Binder variants against a Caulobacteraceae SRPBCC domain-containing protein

A phenylalanine on a target loop gave this site its most distinctive feature, an aromatic ring against which several side chains of the starting binder gathered. The target was an SRPBCC domain-containing protein from Caulobacteraceae, and the binder was a 90-residue minibinder. Every structure and outcome here was predicted, and none rests on a binding measurement.

Target sequence: MSPVNGPVALAATLALIAGAAHADGSKADLAAVRDTSSVEASGARVLQDTVIIHAPAAKVWKALTDQATYRAWVSPKSFIDFRVGGTVEVAFDPKGQPGDPGNLTQEITAYVPGRMIAFRNRSNPGVPGGAAYPKLAVVMELTPRPDGATEVSLTQAGYGPGADFDALYGFFKGHNPEYLADLKAFCEGR

Starting binder: MSASEKEILRLAKRLGLSKNPVLKEIIAEFAEKNPKKNPEFIAALKEIIAEVKAAAGDDSDDEDAEVPPGGPYSHHYITETVLYFIWKNQ

Co-folded model of the target and the binder:
Amino acid sequence: MSPVNGPVALAATLALIAGAAHADGSKADLAAVRDTSSVEASGARVLQDTVIIHAPAAKVWKALTDQATYRAWVSPKSFIDFRVGGTVEVAFDPKGQPGDPGNLTQEITAYVPGRMIAFRNRSNPGVPGGAAYPKLAVVMELTPRPDGATEVSLTQAGYGPGADFDALYGFFKGHNPEYLADLKAFCEGR
Amino acid sequence: MSASEKEILRLAKRLGLSKNPVLKEIIAEFAEKNPKKNPEFIAALKEIIAEVKAAAGDDSDDEDAEVPPGGPYSHHYITETVLYFIWKNQ
């Protein structure tokens, strides 16, 4: 019995391997994101997710701050003015331009190169509880590990009481791990 | 559920949007409450699927198969694009 003979059998095997690698990588990446959220003594909620990315901090930093790199894993309609007071902006309209009112716009409020970047959201159309979104403090932190990997956290602090904050929290609790999983996959070459 | 609502939910499932229950509910509510906009929503979802397939090199004809995100068409970008459409048309 010879179940694997000739070019047809080989081609089918290669296609299955490629498909399985993509599916496993995406599922494994999402599973690697840990919910590290907390509640402050005041009762304010801090939504936080943390992931280990097997890449140097400099590579992760470039993926977050370099426009051409950001466009490769987030959106072809990404615009970065990388400076304090600059912006990270994503247009969702195919004909969208920087500054359009429908764009997701995050103002860069501070950064320490290779270590942290902080944002204040200016607008986030369509997000449940979106009126509360600009009230959050948003921080990404990169911690190099001794093994050459980087620990990355995404923190949204300032979730107060009320229906808008509850809706926003529920949405980002599901959405933020996907963002970190995509960053991990990109930085790891998958 | 109307035919257009069923089609919107089918297309959203192809884009992986149904895996997020909050997002699924937002899409379903919009489709139910905005029947005059549903043809435009269907067209927008089909355009997104076509763009994702083109970027992935996917030539398949399966109208029900999921279209995996990749490259510049990440799952979070697709999500935000659909939310933008809903926001704009409410």
């Amino acid at each position: 019995m010879s179940p694997v003979n000739g070019p047809v059998a080989l081609a089918a095997t290669l296609a299955l391997i490629a498909g399985a690698a993509h599916a496993d990588g995406s599922k494994a990446d999402l599973a690697a994101v840990r919910d590290t959220s907390s509640v402050e003594a005041s009762g304010a909620r801090v939504l936080q997710d943390t992931v280990i990315i097997h890449a140097p901090a400099a590579k992760v930093w470039k993926a977050l701050t370099d426009q051409a790199t950001y466009r490769a894993w987030v959106s072809p309609k990404s615009f970065i003015d990388f400076r304090v007071g600059g912006t990270v902006e994503v247009a969702f309209d195919p004909k969208g331009q920087p500054g359009d009112p429908g764009n997701l716009t995050q103002e860069i409020t501070a950064y320490v190169p290779g270590r942290m970047i902080a944002f204040r959201n200016r607008s986030n159309p369509g997000v449940p509880g979106g009126a509360a979104y600009p009230k959050l403090a948003v921080v990404m932190e990169l911690t190099p590990r001794p093994d050459g990997a980087t620990e990355v956290s995404l923190t949204q602090a300032g979730y107060g009481p009320g229906a808008d904050f509850d809706a926003l929290y529920g949405f980002f609790k599901g959405h933020n791990p996907e963002y970190l999983a995509d960053l991990k996959a990109f930085c790891e070459g998958r | 559920m109307s035919a257009s609502e069923k089609e919107i939910l089918r297309l959203a499932k192809r884009l992986g949007l149904s895996k997020n229950p909050v997002l699924k509910e937002i899409i379903a509510e919009f489709a139910e409450k905005n029947p005059k906009k549903n043809p435009e929503f269907i067209a927008a979802l089909k355009e997104i699927i076509a763009e994702v397939k083109a970027a992935a090199g996917d030539d398949s004809d399966d109208e029900d198969a999921e279209v995996p995100p990749g490259g510049p068409y990440s799952h979070h970008y697709i999500t935000e694009t659909v939310l933008y459409f809903i926001w704009k048309n409410q």

At the start, the binder met the target mainly through its fourth helix. Binder Tyr77, Glu80, Thr81 and Tyr84 surrounded that ring, target Phe92, while binder Thr79 and Leu83 lay against target Phe171. Binder His76 and Trp87 marked the two ends of this face, and Pro72 and Ser74 added contacts from the preceding loop. Each mutant was made from the running best and compared with it.

Mutant 1. Tyr77→Asn, in the binder's fourth helix, was expected to make little difference. The tyrosine had rested against target Ser75, Val90 and Phe92. Asparagine is shorter and more polar, with much less surface to offer such a patch, but the mutant could not be placed reliably on the target, so contacts could not explain the even result. The starting design remained the running best.

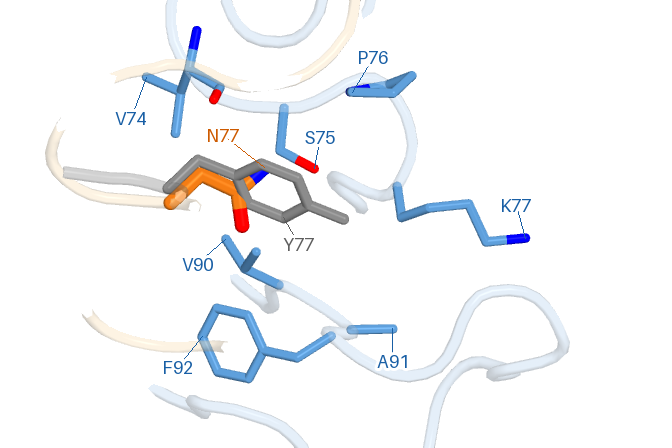
Binder Tyr77→Asn laid onto the earlier pose near target Ser75, Val90 and Phe92, with the old side chain gray, the new one orange and target residues blue. Dashes in these pictures mark polar contacts in a single prediction; the text goes by what most predictions agree on, which may be fewer bonds.

Mutant 2. Together, Pro72→Leu in the binder's loop and Trp87→Val in its fourth helix were expected to hurt. The proline had touched target Pro76, and the tryptophan had covered target Pro125 and Gly126. No dependable binding geometry emerged for the mutant. Leucine would loosen a backbone that proline restrains, and valine lacks the broad face of an indole, but the cost could not be assigned to either edit. Neither was kept.

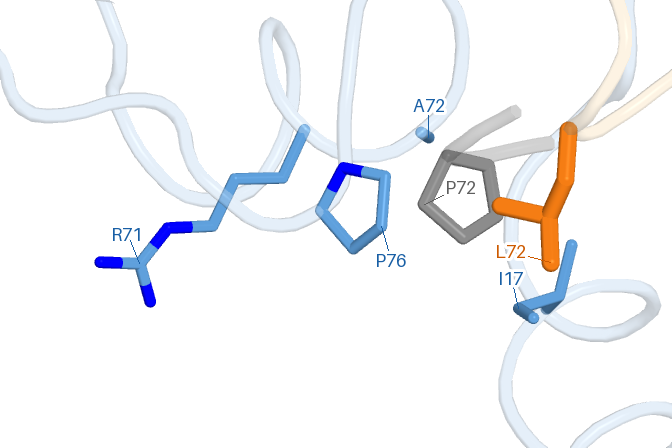
Binder Pro72→Leu with target Arg71, Ala72 and Pro76.

Mutant 3. Pairing Pro72→Lys with Tyr84→Pro was expected to hurt, and the running best stayed as it was. The first edit removed the loop ring beside target Pro76, and the second removed a helical aromatic that had met target Phe92, Asp93 and Gly102. Where the replacements sat was uncertain. Proline lacks the backbone NH needed for helical hydrogen bonding, so a distorted fourth helix was a plausible cause, although the lysine may also have contributed.

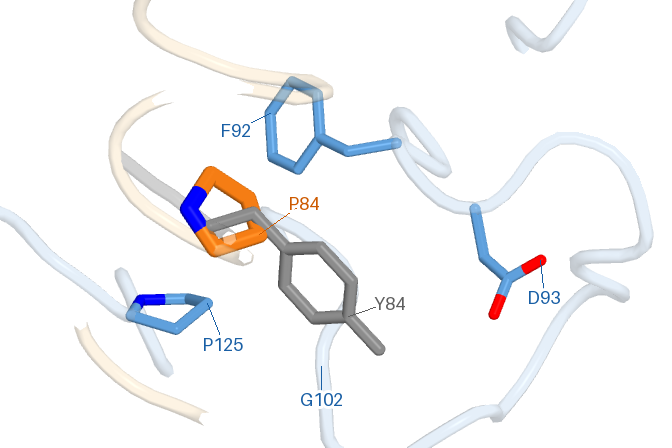
Binder Tyr84→Pro laid onto the earlier pose beside target Phe92, Asp93, Gly102 and Pro125.

Mutant 4. His76→Leu and Tyr84→Arg, both in the binder's fourth helix, were expected to hurt in combination. The histidine had sat among target Trp73, Val74, His175 and Tyr179 and hydrogen-bonded to target Asp182, while the tyrosine had leaned on target Phe92. Leucine offers no side-chain hydrogen bond, and arginine trades an aromatic ring for a flexible, charged group. Either could have mattered, and the modelled complex was too uncertain to say more. Both edits were dropped.

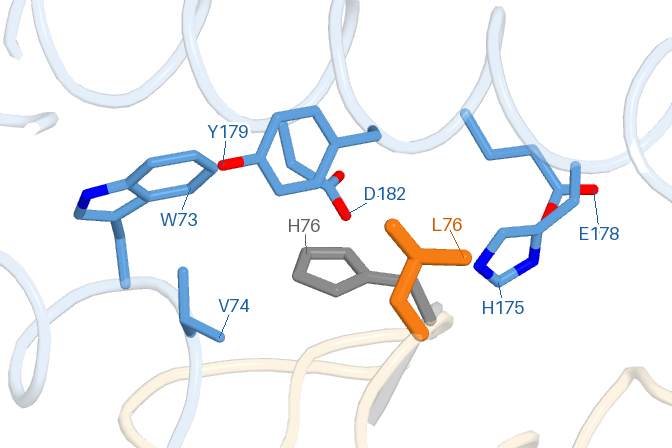
Binder His76→Leu laid onto the earlier pose among target Trp73, Val74, His175, Tyr179 and Asp182.

Mutant 5. The single edit Leu83→Pro was expected to hurt. From the middle of the binder's fourth helix, the leucine had reached target Gly126 and Phe171, whereas the mutant had no trustworthy placement. Proline probably both reduced the hydrophobic cover on that phenylalanine and disturbed the helix bearing most of the interface. The starting design was retained.

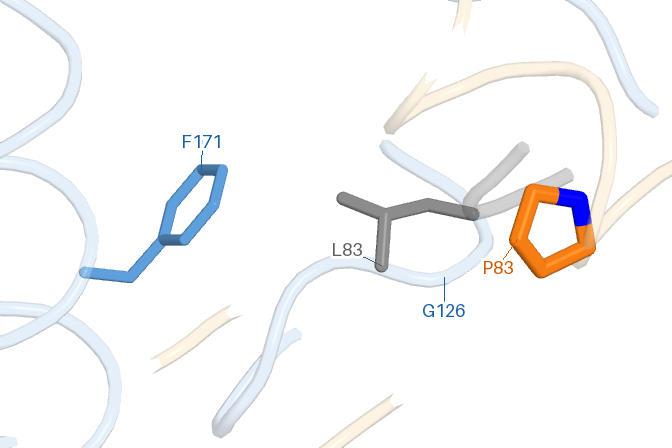
Binder Leu83→Pro laid onto the earlier pose next to target Gly126 and Phe171.

Mutant 6. His76→Gln, early in the fourth helix, was expected to help greatly. Of the histidine's partners, glutamine kept target His175 and Tyr179 and gave up Trp73, Val74 and the hydrogen bond to Asp182. The binder shifted on the target: its Asn20 gained a hydrogen bond to the backbone of target Phe171, and its Val22 settled against target Pro128 and Gly170. In exchange, binder Tyr77 left target Val90 and Phe92, and binder Glu80 lost its hydrogen bond to target His175. A flexible amide may have fitted this crowded spot more easily than a rigid ring, allowing a second part of the binder to engage. This mutant became the running best.

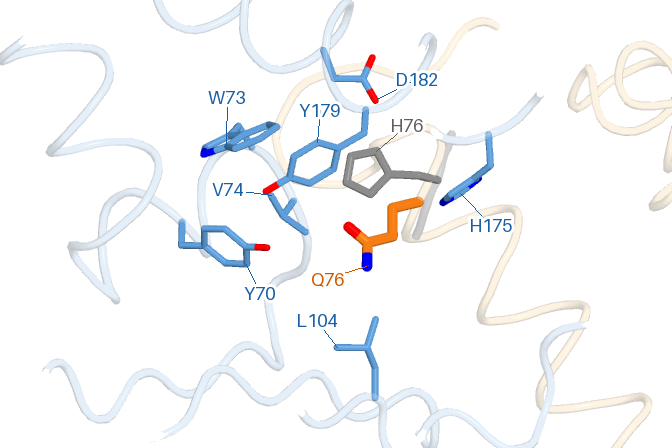
Binder His76→Gln among target Trp73, Val74, His175, Tyr179 and Asp182.

Mutant 7. In the loop before the fourth helix, Ser74→Thr was expected to hurt badly. The serine had touched target Val74 and hydrogen-bonded to its backbone. Threonine bonded instead to the backbone of target Trp73 and pressed against that residue and Asp182, while binder Tyr77 regained target Phe92. The added methyl group apparently could not be housed without changing how the loop lay, which suggested a position with little spare room. Serine stayed.

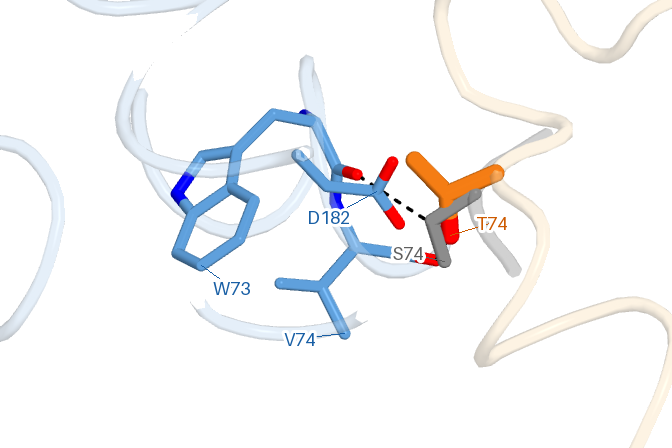
Binder Ser74→Thr with target Trp73, Val74 and Asp182.

Mutant 8. Tyr77→Arg was expected to hurt by a large margin and was not kept. In the running best this helical tyrosine lay against target Pro76, and with arginine no reliable arrangement was found. Aromatic rings stack well on proline, and a long cationic chain may have been a poor substitute. Asparagine had been neutral here, though before the binder shifted, so the penalty could have reflected either arginine itself or a greater reliance on tyrosine in the new pose.

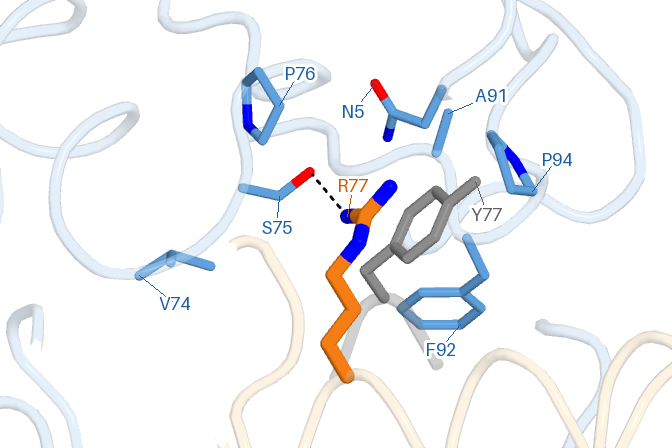
Binder Tyr77→Arg near target Ser75, Pro76 and Phe92.

Mutant 9. Ile26→Thr, in the binder's second helix, was expected to help. Isoleucine had sat against target Pro128, which threonine only grazed. Binder Leu83 now reached that proline, while binder Pro72 lost contact with target Pro76. One reading was that the smaller side chain made room for the fourth helix to close on the target loop. The edit joined Gln76 in the running best.

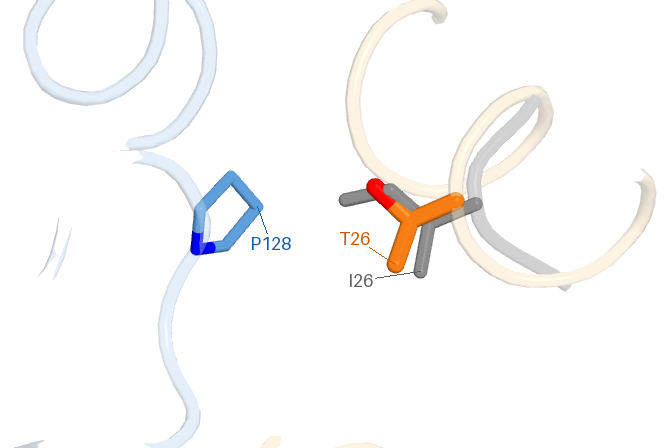
Binder Ile26→Thr beside target Pro128.

Mutant 10. Two binder loop edits, Lys19→Arg and Gly70→Ala, were together expected to help. Neither original residue had a consistent target contact. The arginine just brushed target Glu178, and the alanine found no lasting partner. Elsewhere, binder Pro72 gained contact with target Ala72 and a backbone-to-backbone hydrogen bond with target Ser75, and binder Tyr73 met target Pro76. A salt bridge from binder Lys88 to target Asp93 was lost. Alanine may have steadied its loop, and arginine may have suited the nearby acid, but their effects were not separated. Both were carried forward.

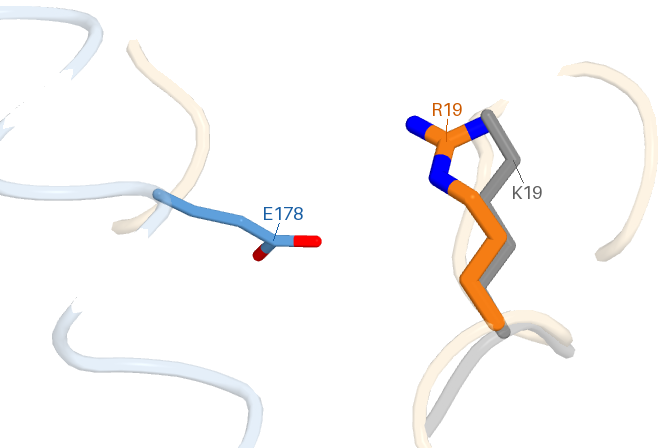
Binder Lys19→Arg near target Glu178.

Mutant 11. Thr26→Ile, a reversal in the second helix, combined with Pro72→Tyr in the loop was expected to hurt. Isoleucine returned to target Pro128. Tyrosine lay against target Trp73 and Pro76 but lacked the proline's contact with target Ala72 and its backbone bond to target Ser75. Binder Tyr73 lost target Pro76, and binder Ser74 moved its hydrogen bond from target Val74 to Trp73, echoing mutant 7. A new salt bridge between binder Arg19 and target Glu178 did not compensate. Undoing a helpful edit and rearranging the loop could both have contributed, and neither edit was kept.

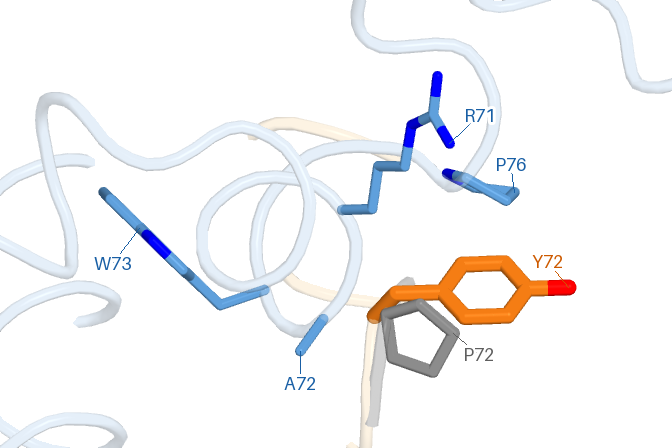
Binder Pro72→Tyr with target Arg71, Ala72, Trp73 and Pro76.

Mutant 12. Little change was expected from Glu80→Gln, midway along the fourth helix. Like glutamate, glutamine rested on target Phe92 and hydrogen-bonded to target Asn124, and it also reached target Leu104. Binder Leu83 exchanged target Val127 for Gly126, among other small adjustments. Because the two side chains have similar shapes, the result suggested that reach and hydrogen bonding mattered more here than charge. The running best kept glutamate.

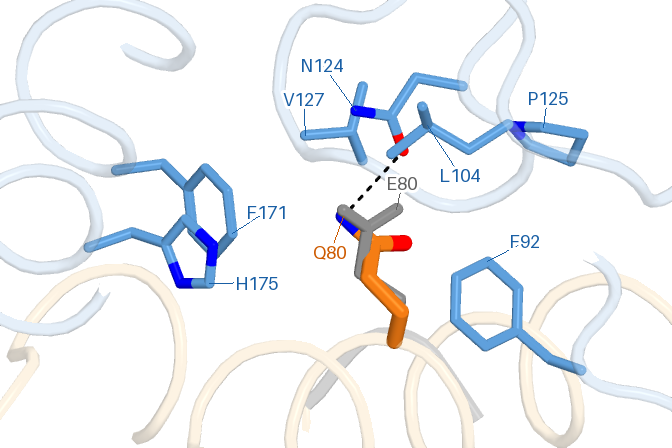
Binder Glu80→Gln among target Phe92, Leu104, Asn124 and His175.

Mutant 13. Trp87→Asp, near the end of the fourth helix, was expected neither to help nor to hurt. Tryptophan had spread over target Pro101, Gly102, Pro125 and Gly126, and aspartate retained only Pro125 and Gly126. Binder Tyr84 also lost its contact and hydrogen bond with target Asp93. Gains elsewhere, including binder Leu23 on target Phe171 and binder Gln76 on target Tyr179, may have offset this, or the indole may have contributed less than its size implied. The running best was unchanged.

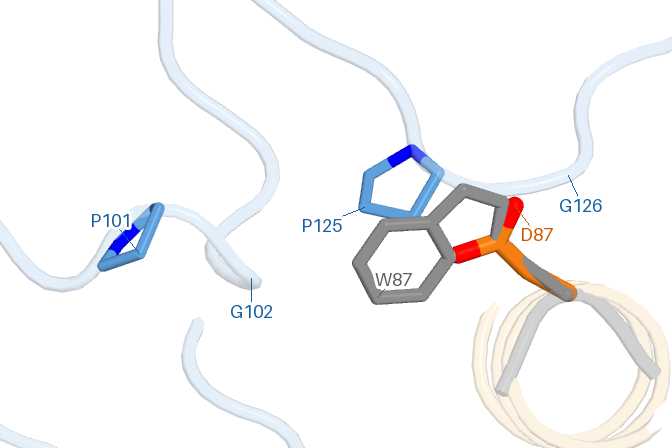
Binder Trp87→Asp beside target Pro101, Gly102, Pro125 and Gly126.

Mutant 14. Removing the same side chain entirely, with Trp87→Gly, was expected to be roughly neutral. Glycine only skimmed target Gly126, and binder Tyr84 again parted from target Asp93. The same gains at binder Leu23 and Gln76 appeared, and binder Thr26 met target Pro128. Tolerance of both aspartate and glycine implied that the tryptophan was dispensable in this background. That cast some suspicion on Pro72→Leu in mutant 2, although that mutant predated the shift in pose. Glycine was not adopted.

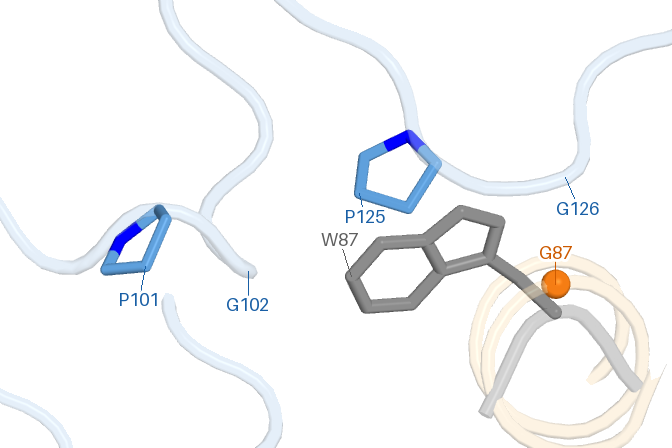
Binder Trp87→Gly with target Pro101, Gly102, Pro125 and Gly126.

Mutant 15. The loop pair Gly71→Ile and Ser74→Leu was expected to hurt. Glycine had lightly touched target Ala72 and Trp73, and isoleucine made only glancing contact with target His22, Ala72, Phe186 and Arg190. Leucine, having no hydroxyl, lost the bond to the backbone of target Val74 and lay against target Trp73 and Asp182, as threonine had. Binder Pro72 lost target Ala72 and Ser75, and binder Tyr73 lost target Pro76. The result fitted a need for a small polar residue at binder position 74, though the isoleucine could have shared the cost. Both edits were discarded.

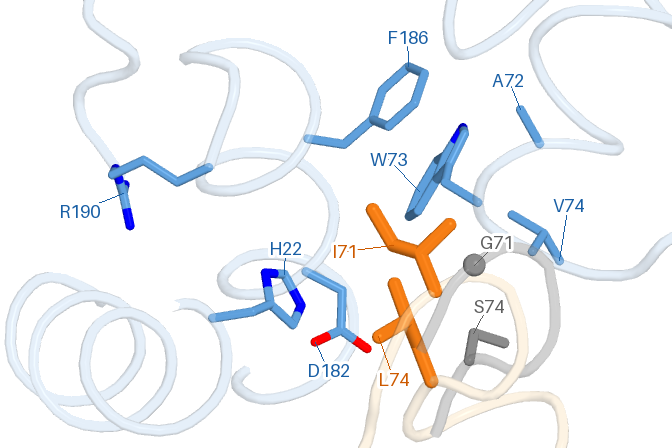
Binder Ser74→Leu and Gly71→Ile with target His22, Ala72, Trp73, Val74, Asp182, Phe186 and Arg190.

The best design overall was mutant 10, which carried Lys19→Arg, Ile26→Thr, Gly70→Ala and His76→Gln. Together these edits were expected to help greatly relative to the start, and the interface was modelled with confidence.

Final binder: MSASEKEILRLAKRLGLSRNPVLKETIAEFAEKNPKKNPEFIAALKEIIAEVKAAAGDDSDDEDAEVPPAGPYSHQYITETVLYFIWKNQ

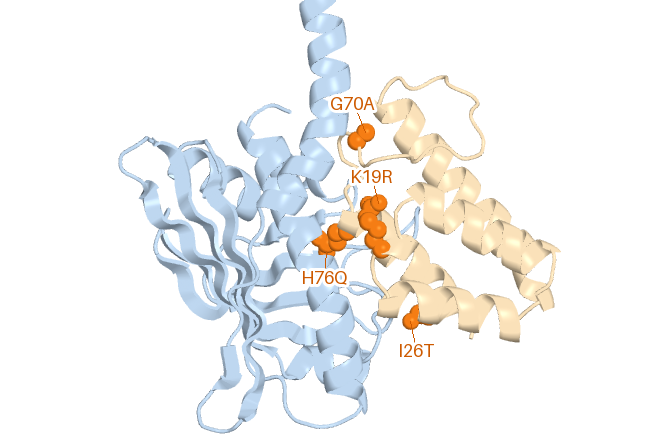
The whole final complex, with the target pale blue, the binder pale orange and the side chains that differ from the start as orange spheres.

The predictions favored a binder with an unbroken helix lying across target Phe92 and Phe171. On that helix they favored glutamine over histidine at position 76, beside target Val74 and His175, and tyrosine over arginine at 77, against target Pro76. Binder position 80 accepted either glutamate or glutamine as a partner for target Asn124, while position 87 tolerated even the loss of its side chain. Hydrophobic Leu83 on the binder covered target Val127, Pro128 and Phe171, and aromatic Tyr84 on the binder met target Phe92, although the first was tested only against proline and the second only in paired edits.

In the preceding binder loop, the predictions favored a small serine at 74, bonded to the backbone of target Val74, and less certainly a proline at 72. In the second helix they preferred threonine to isoleucine at 26, near target Pro128, and binder Arg19 and Ala70 were favored as a pair. Binder Asn20 and Val22 at target Phe171, Thr79 at target His175, and His75 at target Glu178 and Asp182 also carried the modelled interface but were never varied. The changes to avoid were extra bulk at binder position 74, arginine at 77, proline within the contact helix, and edits that drew the binder's loop away from the backbone of target Val74 and Ser75.